# Mutating a helical minibinder against a Segatella copri hydrolase

The starting design was a 91-residue minibinder that laid its second and third helices against a mostly helical patch of a HAD-IIIA family hydrolase from Segatella copri.

Target: MQQIKNEFKNGYKFLILDRDGVVNITKPNGYISSFSEFVFTDGFKSNIKLLSECFDRIFITTNQAGIGKGIMTENELLTLHECMLSEIKKLGGSIDKVYYSKGIDDTDKTRKPNTGMAENIKRDFPDIDFSKTIVVGDSFADRLFANRINAKFILV

Starting binder: SEEEEAARQHAIYLGLMNELLAQLEYLLGQLEARGHPDADDFAEKVGMFRLFVEEFEANEGGTMEENREWLDDFQRRFERLKAELEEALAQ

This is the structural model for those sequences.
């Protein structure tokens, strides 16, 4: 999180955050399908207010193959994200939009490292400049996603 | 020049990544030959390392610092996956 704050001083204006491992603690060998299983990481919880004050826009992008595999429904994910966003607001944070992929493999253009979710961000928020964007993640998929859209990557 | 130095560094790091990837491929092949129940899951993980190396190879214009960040990320995850593969083979 301190590295992200430093990059704000270097003129970065936008954040794209992975959900699992960045916003919330991961569920080993499984998918988080309800808010009762959802626990914010200490780093996110402690910093989201300041990050929201510093950056012009913050997005969440997440690969959620559990939907494509039939392990959870899209409505369960949307309900989970509504609860997540409500709690983020209570923390003083602000998320412009949450994007997710239902894809189970790389043929789905929305599944990271494919850039479909970034294309959707650009469609919804035409002022986005990926050269001034930091992608924050904990996986190879996130690093490759950042590289493909020409954004800076920060590993957490 | 700095560009020439970064290009030499990039080539060295790519060689190391390919060497480490070959180790993962070898261990995966042993796991597959035994018919291990998790072989497909491991194949997916090794596949991500393969894709990482391909993208690093294509990314010739990186600074020395950027190339180092890619290598550090690769090495940390390599050690974890190698240990997981070795543990699975020990079962």
């Amino acid at each position: 999180m301190q590295q992200i704050k430093n990059e704000f001083k270097n003129g970065y204006k936008f954040l794209i955050l992975d959900r699992d491992g960045v916003v919330n603690i991961t569920k080993p060998n499984g998918y988080i399908s309800s808010f009762s299983e959802f626990v914010f990481t200490d780093g996110f919880k402690s910093n989201i207010k300041l990050l929201s004050e510093c950056f012009d826009r913050i997005f969440i992008t997440t690969n959620q193959a559990g939907i494509g595999k039939g392990i959870m429904t899209e409505n369960e994910l949307l309900t989970l994200h509504e609860c997540m966003l409500s709690e983020i607001k209570k923390l003083g944070g602000s998320i412009d939009k949450v994007y997710y992929s239902k894809g189970i493999d790389d043929t789905d253009k929305t599944r990271k490292p494919n850039t479909g979710m970034a294309e959707n961000i650009k469609r919804d928020f035409p002022d986005i400049d990926f050269s001034k964007t930091i992608v924050v993640g904990d996986s190879f998929a996130d690093r490759l996603f950042a590289n493909r859209i020409n954004a800076k990557f920060i590993l957490v | 020049s700095e560009e020439e130095e970064a290009a030499r560094q990039h080539a060295i790091y790519l060689g190391l990544m390919n060497e480490l990837l070959a180790q993962l491929e070898y261990l995966l092949g042993q796991l597959e030959a035994r018919g291990h129940p998790d072989a497909d899951d491991f194949a997916e993980k090794v596949g991500m390392f393969r894709l990482f190396v391909e993208e690093f190879e294509a990314n010739e214009g990186g600074t020395m610092e950027e190339n180092r960040e890619w290598l550090d990320d690769f090495q940390r995850r390599f050690e974890r996956l190698k240990a997981e593969l070795e543990e699975a083979l020990a079962q």

The binder's Met48, Phe49, Leu51, Phe52 and Trp70 covered the target's Phe140 and Leu144, with Glu55, Asp73 and Arg77 making polar contacts around them. All structures and effects on binding described here were computed, not measured.

## Round 1: L51V+W70H+D73G+R77A

In the starting design, Leu51 touched the target's Leu144, Trp70 lay against Arg143, Leu144 and Asn147, Asp73 paired with Arg143, and Arg77 hydrogen-bonded to the Asp138 backbone. Predicted binding was greatly reduced, and no reliable complex emerged. Shrinking all these side chains probably removed too much of the interface.

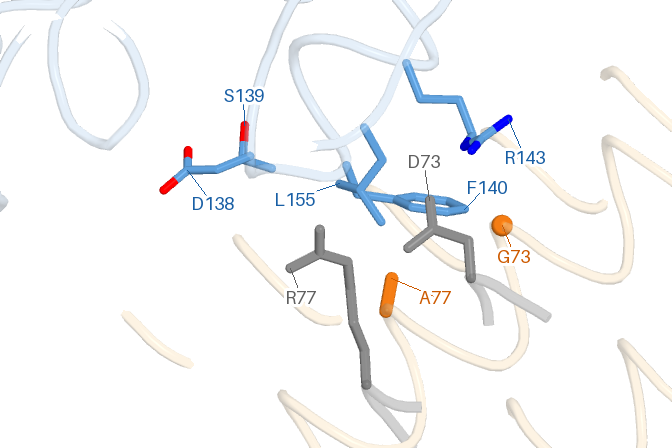
R77A and D73G near the target's Asp138, Phe140 and Arg143, with old side chains gray, new ones orange and target residues blue. Throughout, dashed lines are the polar contacts of just the one model drawn; only those that persist from model to model count as bonds in the text.

## Round 2: D73R

Asp73 rested on the target's Phe140 and formed a salt bridge with Arg143. The calculation strongly disfavored arginine here and gave no trustworthy pose. The likely cause was a bulky positive group facing Arg143, turning attraction into repulsion.

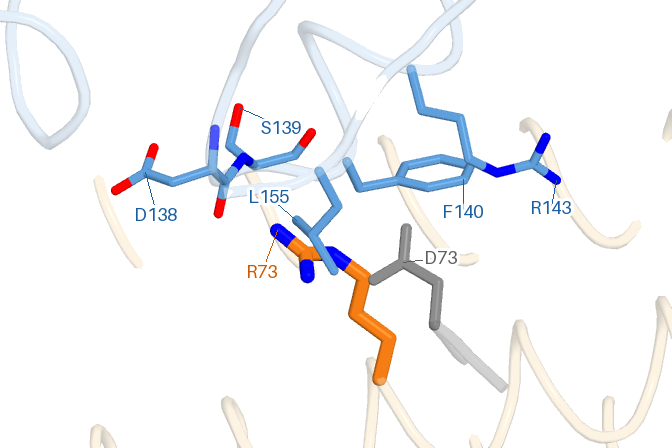
D73R beside the target's Phe140 and Arg143.

## Round 3: L51I+F52K+E55R+R77A

Leu51 and Phe52 covered the target's Leu144 and Phe140 respectively, Glu55 paired with Arg148, and Arg77 reached Asp138. This variant ranked far lower, with its placement uncertain. New positive charges near the target's arginines may have hurt, as may losing the backbone hydrogen bond.

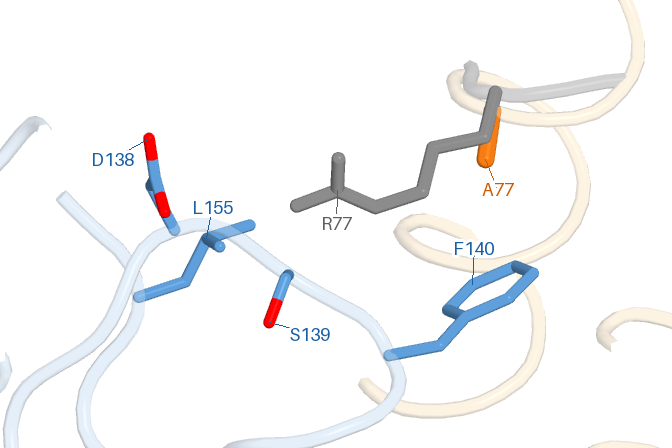
R77A near the target's Asp138, Ser139 and Phe140, with the variant laid onto the earlier pose.

## Round 4: F49Q+L51I+N59H+R77Y

Phe49 and Arg77 both contacted the target's Phe140, Leu51 met Leu144, and Asn59, in a loop, grazed Asn147. The combination was predicted to be very harmful, and no dependable binding mode was found. Disturbing the residues around Phe140 was a plausible cause, though no mutation could be singled out.

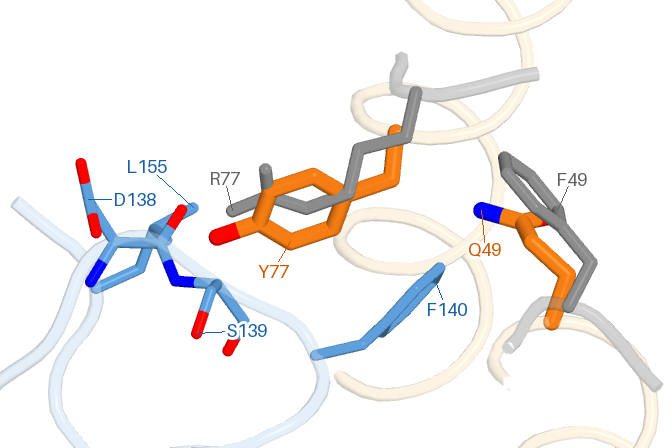
R77Y and F49Q near the target's Asp138, Ser139 and Phe140.

## Round 5: F49W+N59H+E69K+D73E

Phe49 sat on the target's Phe140, Asn59 brushed Asn147, and Glu69 lightly touched Arg143, the salt-bridge partner of Asp73. The set was predicted to be highly deleterious and could not be placed with confidence. Lys69 may have repelled Arg143, or the larger Trp49 may have crowded Phe140.

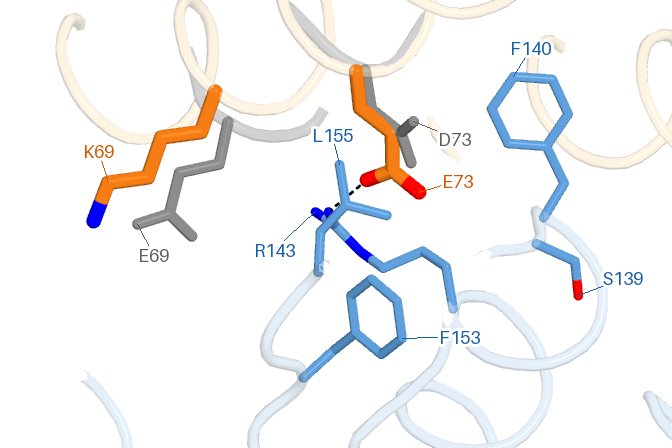
D73E and E69K near the target's Phe140, Arg143 and Leu155.

## Round 6: R77K

Arg77 lay along the target's Ser139 and Phe140 while donating its hydrogen bond to the Asp138 backbone. With lysine, predicted binding was greatly improved, and this variant became the current lead.

Lys77 kept the same contacts, and the binder's Asp73 now also touched Leu155. Lysine's compact ammonium tip may have suited the site better than arginine's broad guanidinium, but the contacts alone did not explain so large a gain.

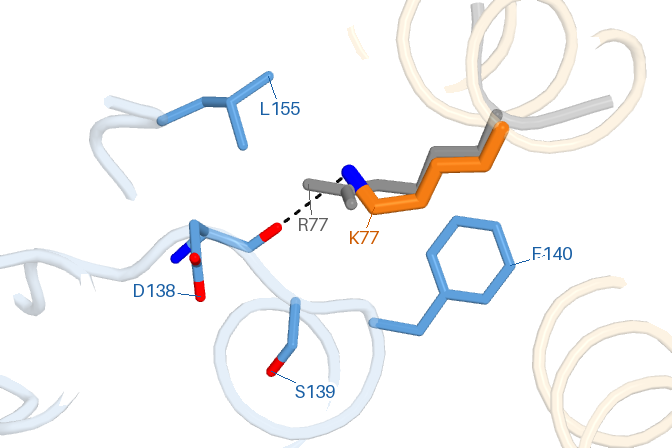
R77K beside the target's Asp138, Ser139, Phe140 and Leu155.

## Round 7: M48E+L51W+F52V+D73E

Met48 covered the target's Phe140 and Ala141, Leu51 touched Leu144, and Phe52 and Asp73 each met Phe140 and Arg143. The variant ranked lower than the current lead.

Trp51 reached further, to Asp106 and Pro113, Val52 contacted Phe140 and Leu144, and Glu73 retained the salt bridge. However, Glu48 only skimmed Phe140, and the binder's Lys77 slipped off Ser139. Replacing hydrophobic cover with a charge at position 48 may have outweighed the added contacts.

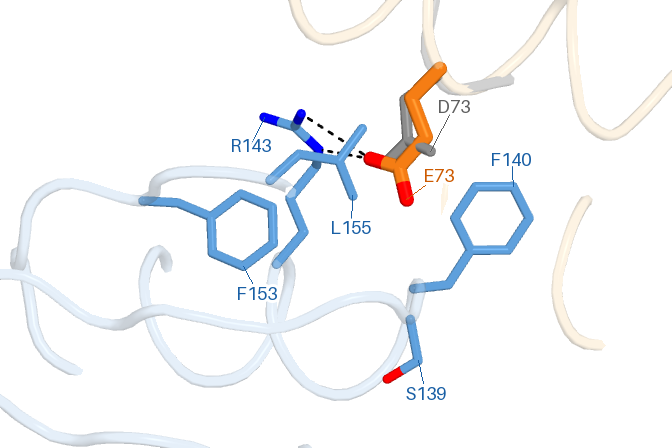
D73E near the target's Phe140, Arg143 and Leu155.

## Round 8: E87A

Glu87, on the binder's third helix, had no lasting contact with the target. Alanine was predicted to be neutral and was not kept. It made no contact either, consistent with a position outside the interface.

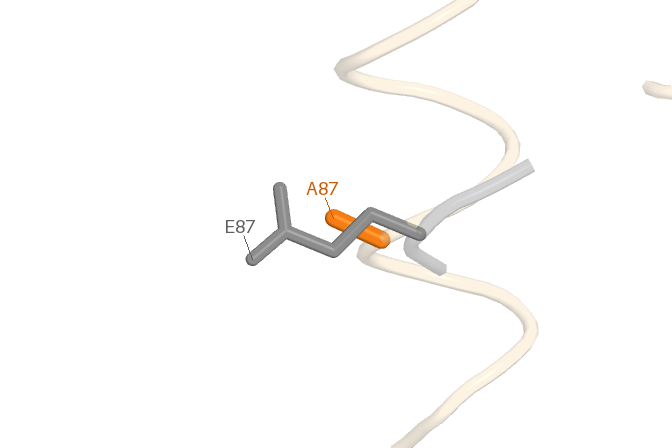
E87A, with no target residue close enough to be drawn.

## Round 9: F52V

Phe52 leaned on the target's Phe140 and Arg143. Predicted binding was essentially unchanged, so the current lead stayed.

Val52 kept Phe140 and traded Arg143 for Leu144, while the binder's Glu55 gained a hydrogen bond to Asn147. A small hydrophobic side chain apparently sufficed here, which also made F52V an unlikely culprit in round 7.

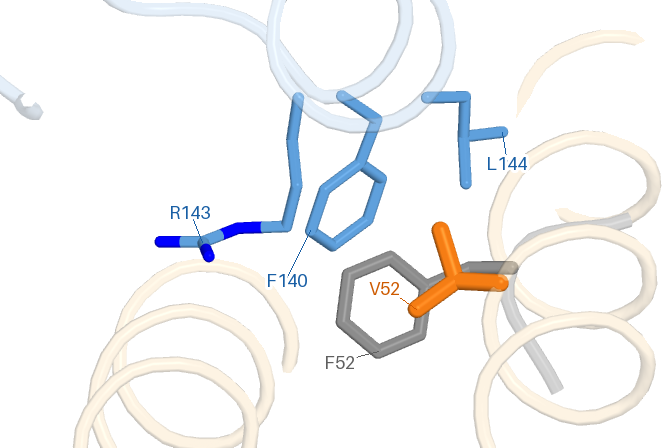
F52V among the target's Phe140, Arg143 and Leu144.

## Round 10: K77H

Lys77 ran past the target's Ser139 and Phe140 to the Asp138 backbone. Histidine ranked much lower.

His77 still made the hydrogen bond and touched Phe140, but lost Ser139. The bond alone was therefore not enough, and lysine's flexible chain or full positive charge probably mattered too.

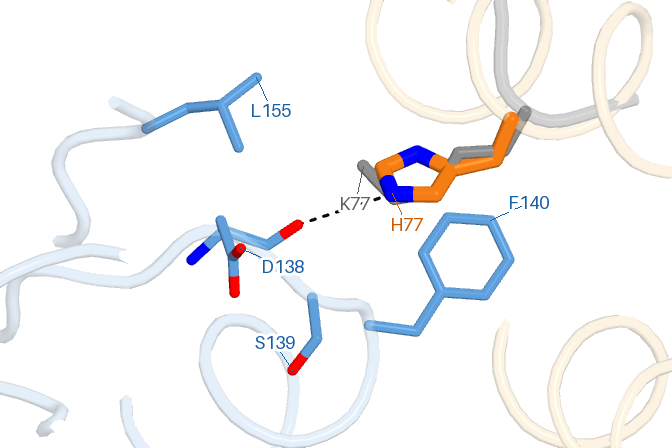
K77H beside the target's Asp138, Ser139 and Phe140.

## Round 11: F52V+G61N+E69D+L85M

Phe52 contacted the target's Phe140 and Arg143, Glu69 only brushed Arg143, and Gly61 and Leu85 made no steady contact. The calculation favored this variant, and all four mutations were carried into the current lead.

Asp69 formed a salt bridge with Arg143, and Val52 again met Phe140 and Leu144. The binder's Glu55 hydrogen-bonded to Asn147 and settled against Arg148, while Asn61 and Met85 stayed clear of the target. Since F52V alone had been neutral, the new salt bridge was a plausible contributor, but E69D was never tested by itself.

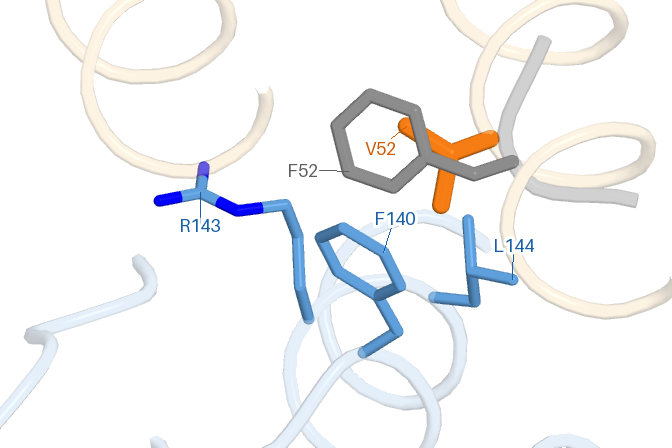
F52V with the target's Phe140, Arg143 and Leu144.

## Round 12: E55D

Glu55 now lay against the target's Leu144 and Arg148, hydrogen-bonding to Asn147 and forming a salt bridge with Arg148. Shortening it to aspartate reduced predicted binding.

Asp55 kept the salt bridge and the Leu144 contact, but lost the hydrogen bond and the close fit against Arg148. Reach appeared to matter even with the charge preserved.

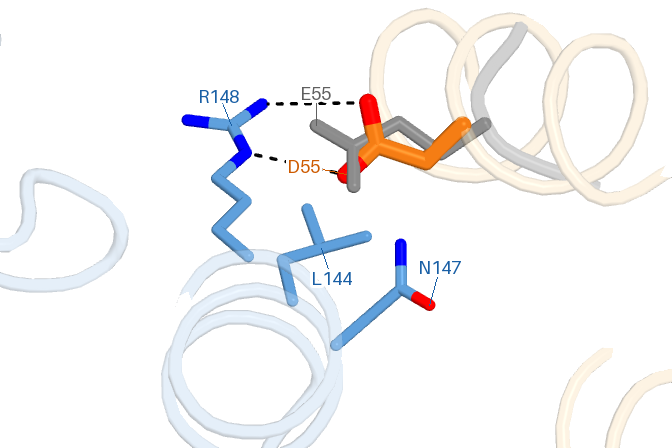
E55D facing the target's Leu144, Asn147 and Arg148.

## Round 13: E44A+F49W+E55V+D73N

Glu44 had no steady partner, Phe49 touched the target's Phe140, and Glu55 and Asp73 paired with Arg148 and Arg143 respectively. These mutations were predicted to be severely deleterious, leaving no credible pose. Neutralizing both salt-bridging acids was a likely cause, though F49W had also appeared in the poorly ranked round 5.

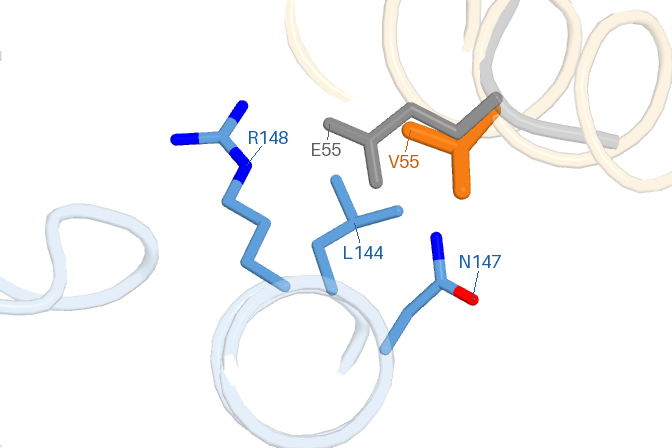
E55V near the target's Leu144, Asn147 and Arg148, with the variant laid onto the earlier pose.

## Round 14: G15A+R34Q+D69E+K77M

Gly15 and Arg34, on the first helix, were away from the interface, whereas Asp69 paired with the target's Arg143 and Lys77 bonded to the Asp138 backbone. The variant was heavily disfavored by the calculation.

Glu69 switched to the target's Lys152, and Met77 touched Phe140 and Leu155 without a hydrogen bond. Other contacts shifted too, with the binder's Trp70 leaving Leu144 and Phe74 meeting Phe140. Losing the polar anchors may have let the third helix slide.

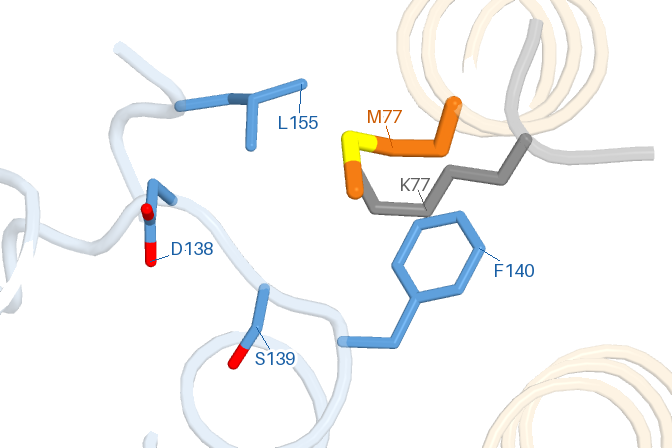
K77M near the target's Asp138, Phe140 and Leu155.

## Round 15: K77L

Lys77 supplied the hydrogen bond to the target's Asp138 and contacted Ser139 and Phe140. Leucine on its own was predicted to be very harmful.

Leu77 fitted against Ser139, Phe140 and Leu155, but had no side-chain donor. The binder's Asp69 also lost its salt bridge, and Asn59 lost a hydrogen bond that it made to Asn147 in the current lead. As with methionine, extra hydrophobic contact seemed a poor substitute for lysine's charged tip.

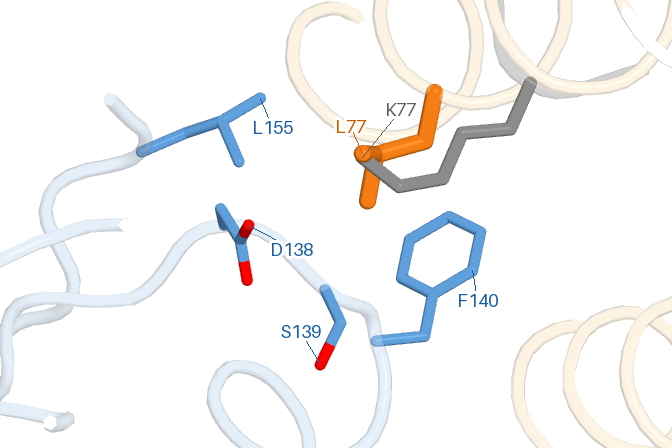
K77L near the target's Asp138, Ser139, Phe140 and Leu155.

## Round 16: L20K+G29A+G62S+R68Q

None of the binder's Leu20, Gly29, Gly62 or Arg68 engaged the target consistently. The set was predicted to be harmless but brought no gain, and was not kept. The replacements also stayed off the target, which probably explained their lack of effect.

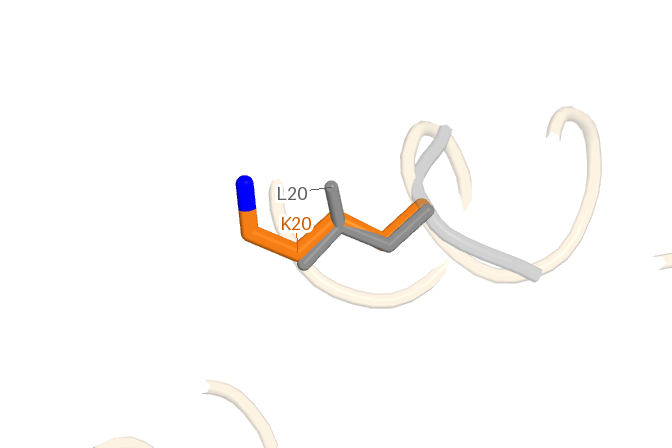
L20K, with no target residue near enough to be shown.

## Round 17: E55S

Glu55 spanned the target's Leu144, Asn147 and Arg148. With serine, the design ranked lower.

Ser55 only grazed Leu144 and Asn147, and the salt bridge was gone. Together with the aspartate result, this suggested that the position needed glutamate's length to engage all its partners.

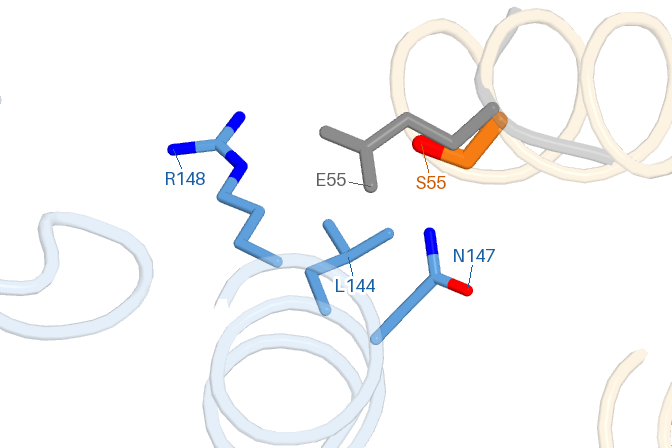
E55S facing the target's Leu144, Asn147 and Arg148.

## Round 18: F49R

Phe49 rested against the target's Phe140. Predicted binding was sharply reduced, and the model found no convincing placement. Arginine probably disrupted an aromatic contact and put a charge on a hydrophobic surface. Glutamine and tryptophan here had also fared badly, though only in combinations.

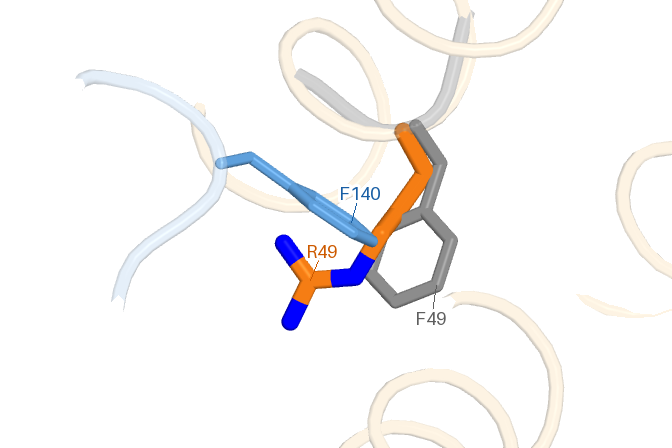
F49R beside the target's Phe140, with the variant laid onto the earlier pose.

## The final design and what the target wants

The best design came from round 11 and carried F52V+G61N+E69D+R77K+L85M. It ranked far higher than the start, with a confidently predicted interface.

Final binder: SEEEEAARQHAIYLGLMNELLAQLEYLLGQLEARGHPDADDFAEKVGMFRLVVEEFEANENGTMEENRDWLDDFQRKFERLKAEMEEALAQ

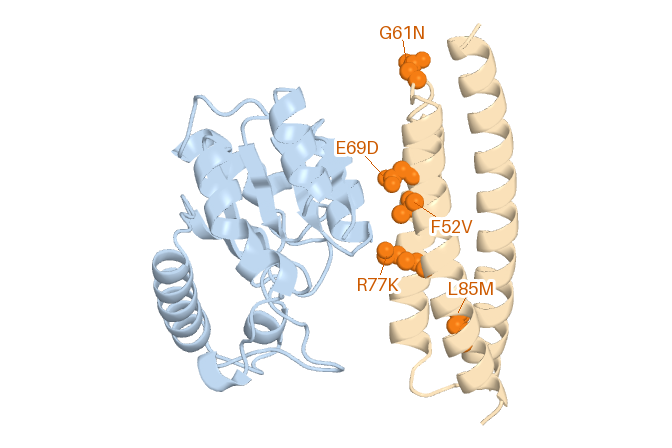
The final complex, with the target pale blue, the binder pale orange and side chains that differ from the start as orange spheres.

The predictions favored hydrophobic cover over the target's Phe140 and Leu144, supplied by the binder's Met48, Phe49, Leu51, Val52 and Trp70. Phe49 looked especially sensitive, while position 52 accepted valine or phenylalanine. Positions 48, 51 and 70 were changed only in combinations, so their individual needs remained less certain.

Around that core, the calculation preferred acids facing the target's arginines: Asp73, and probably Asp69, for Arg143, and the longer Glu55 for Arg148 and Asn147. Lys77, reaching the Asp138 backbone, gave the largest predicted gain and outranked arginine, histidine and leucine. The predictions argued against arginine at 49 or 73, shorter side chains at 55 and hydrophobic replacements at 77, while mutations confined to positions off the interface made little difference.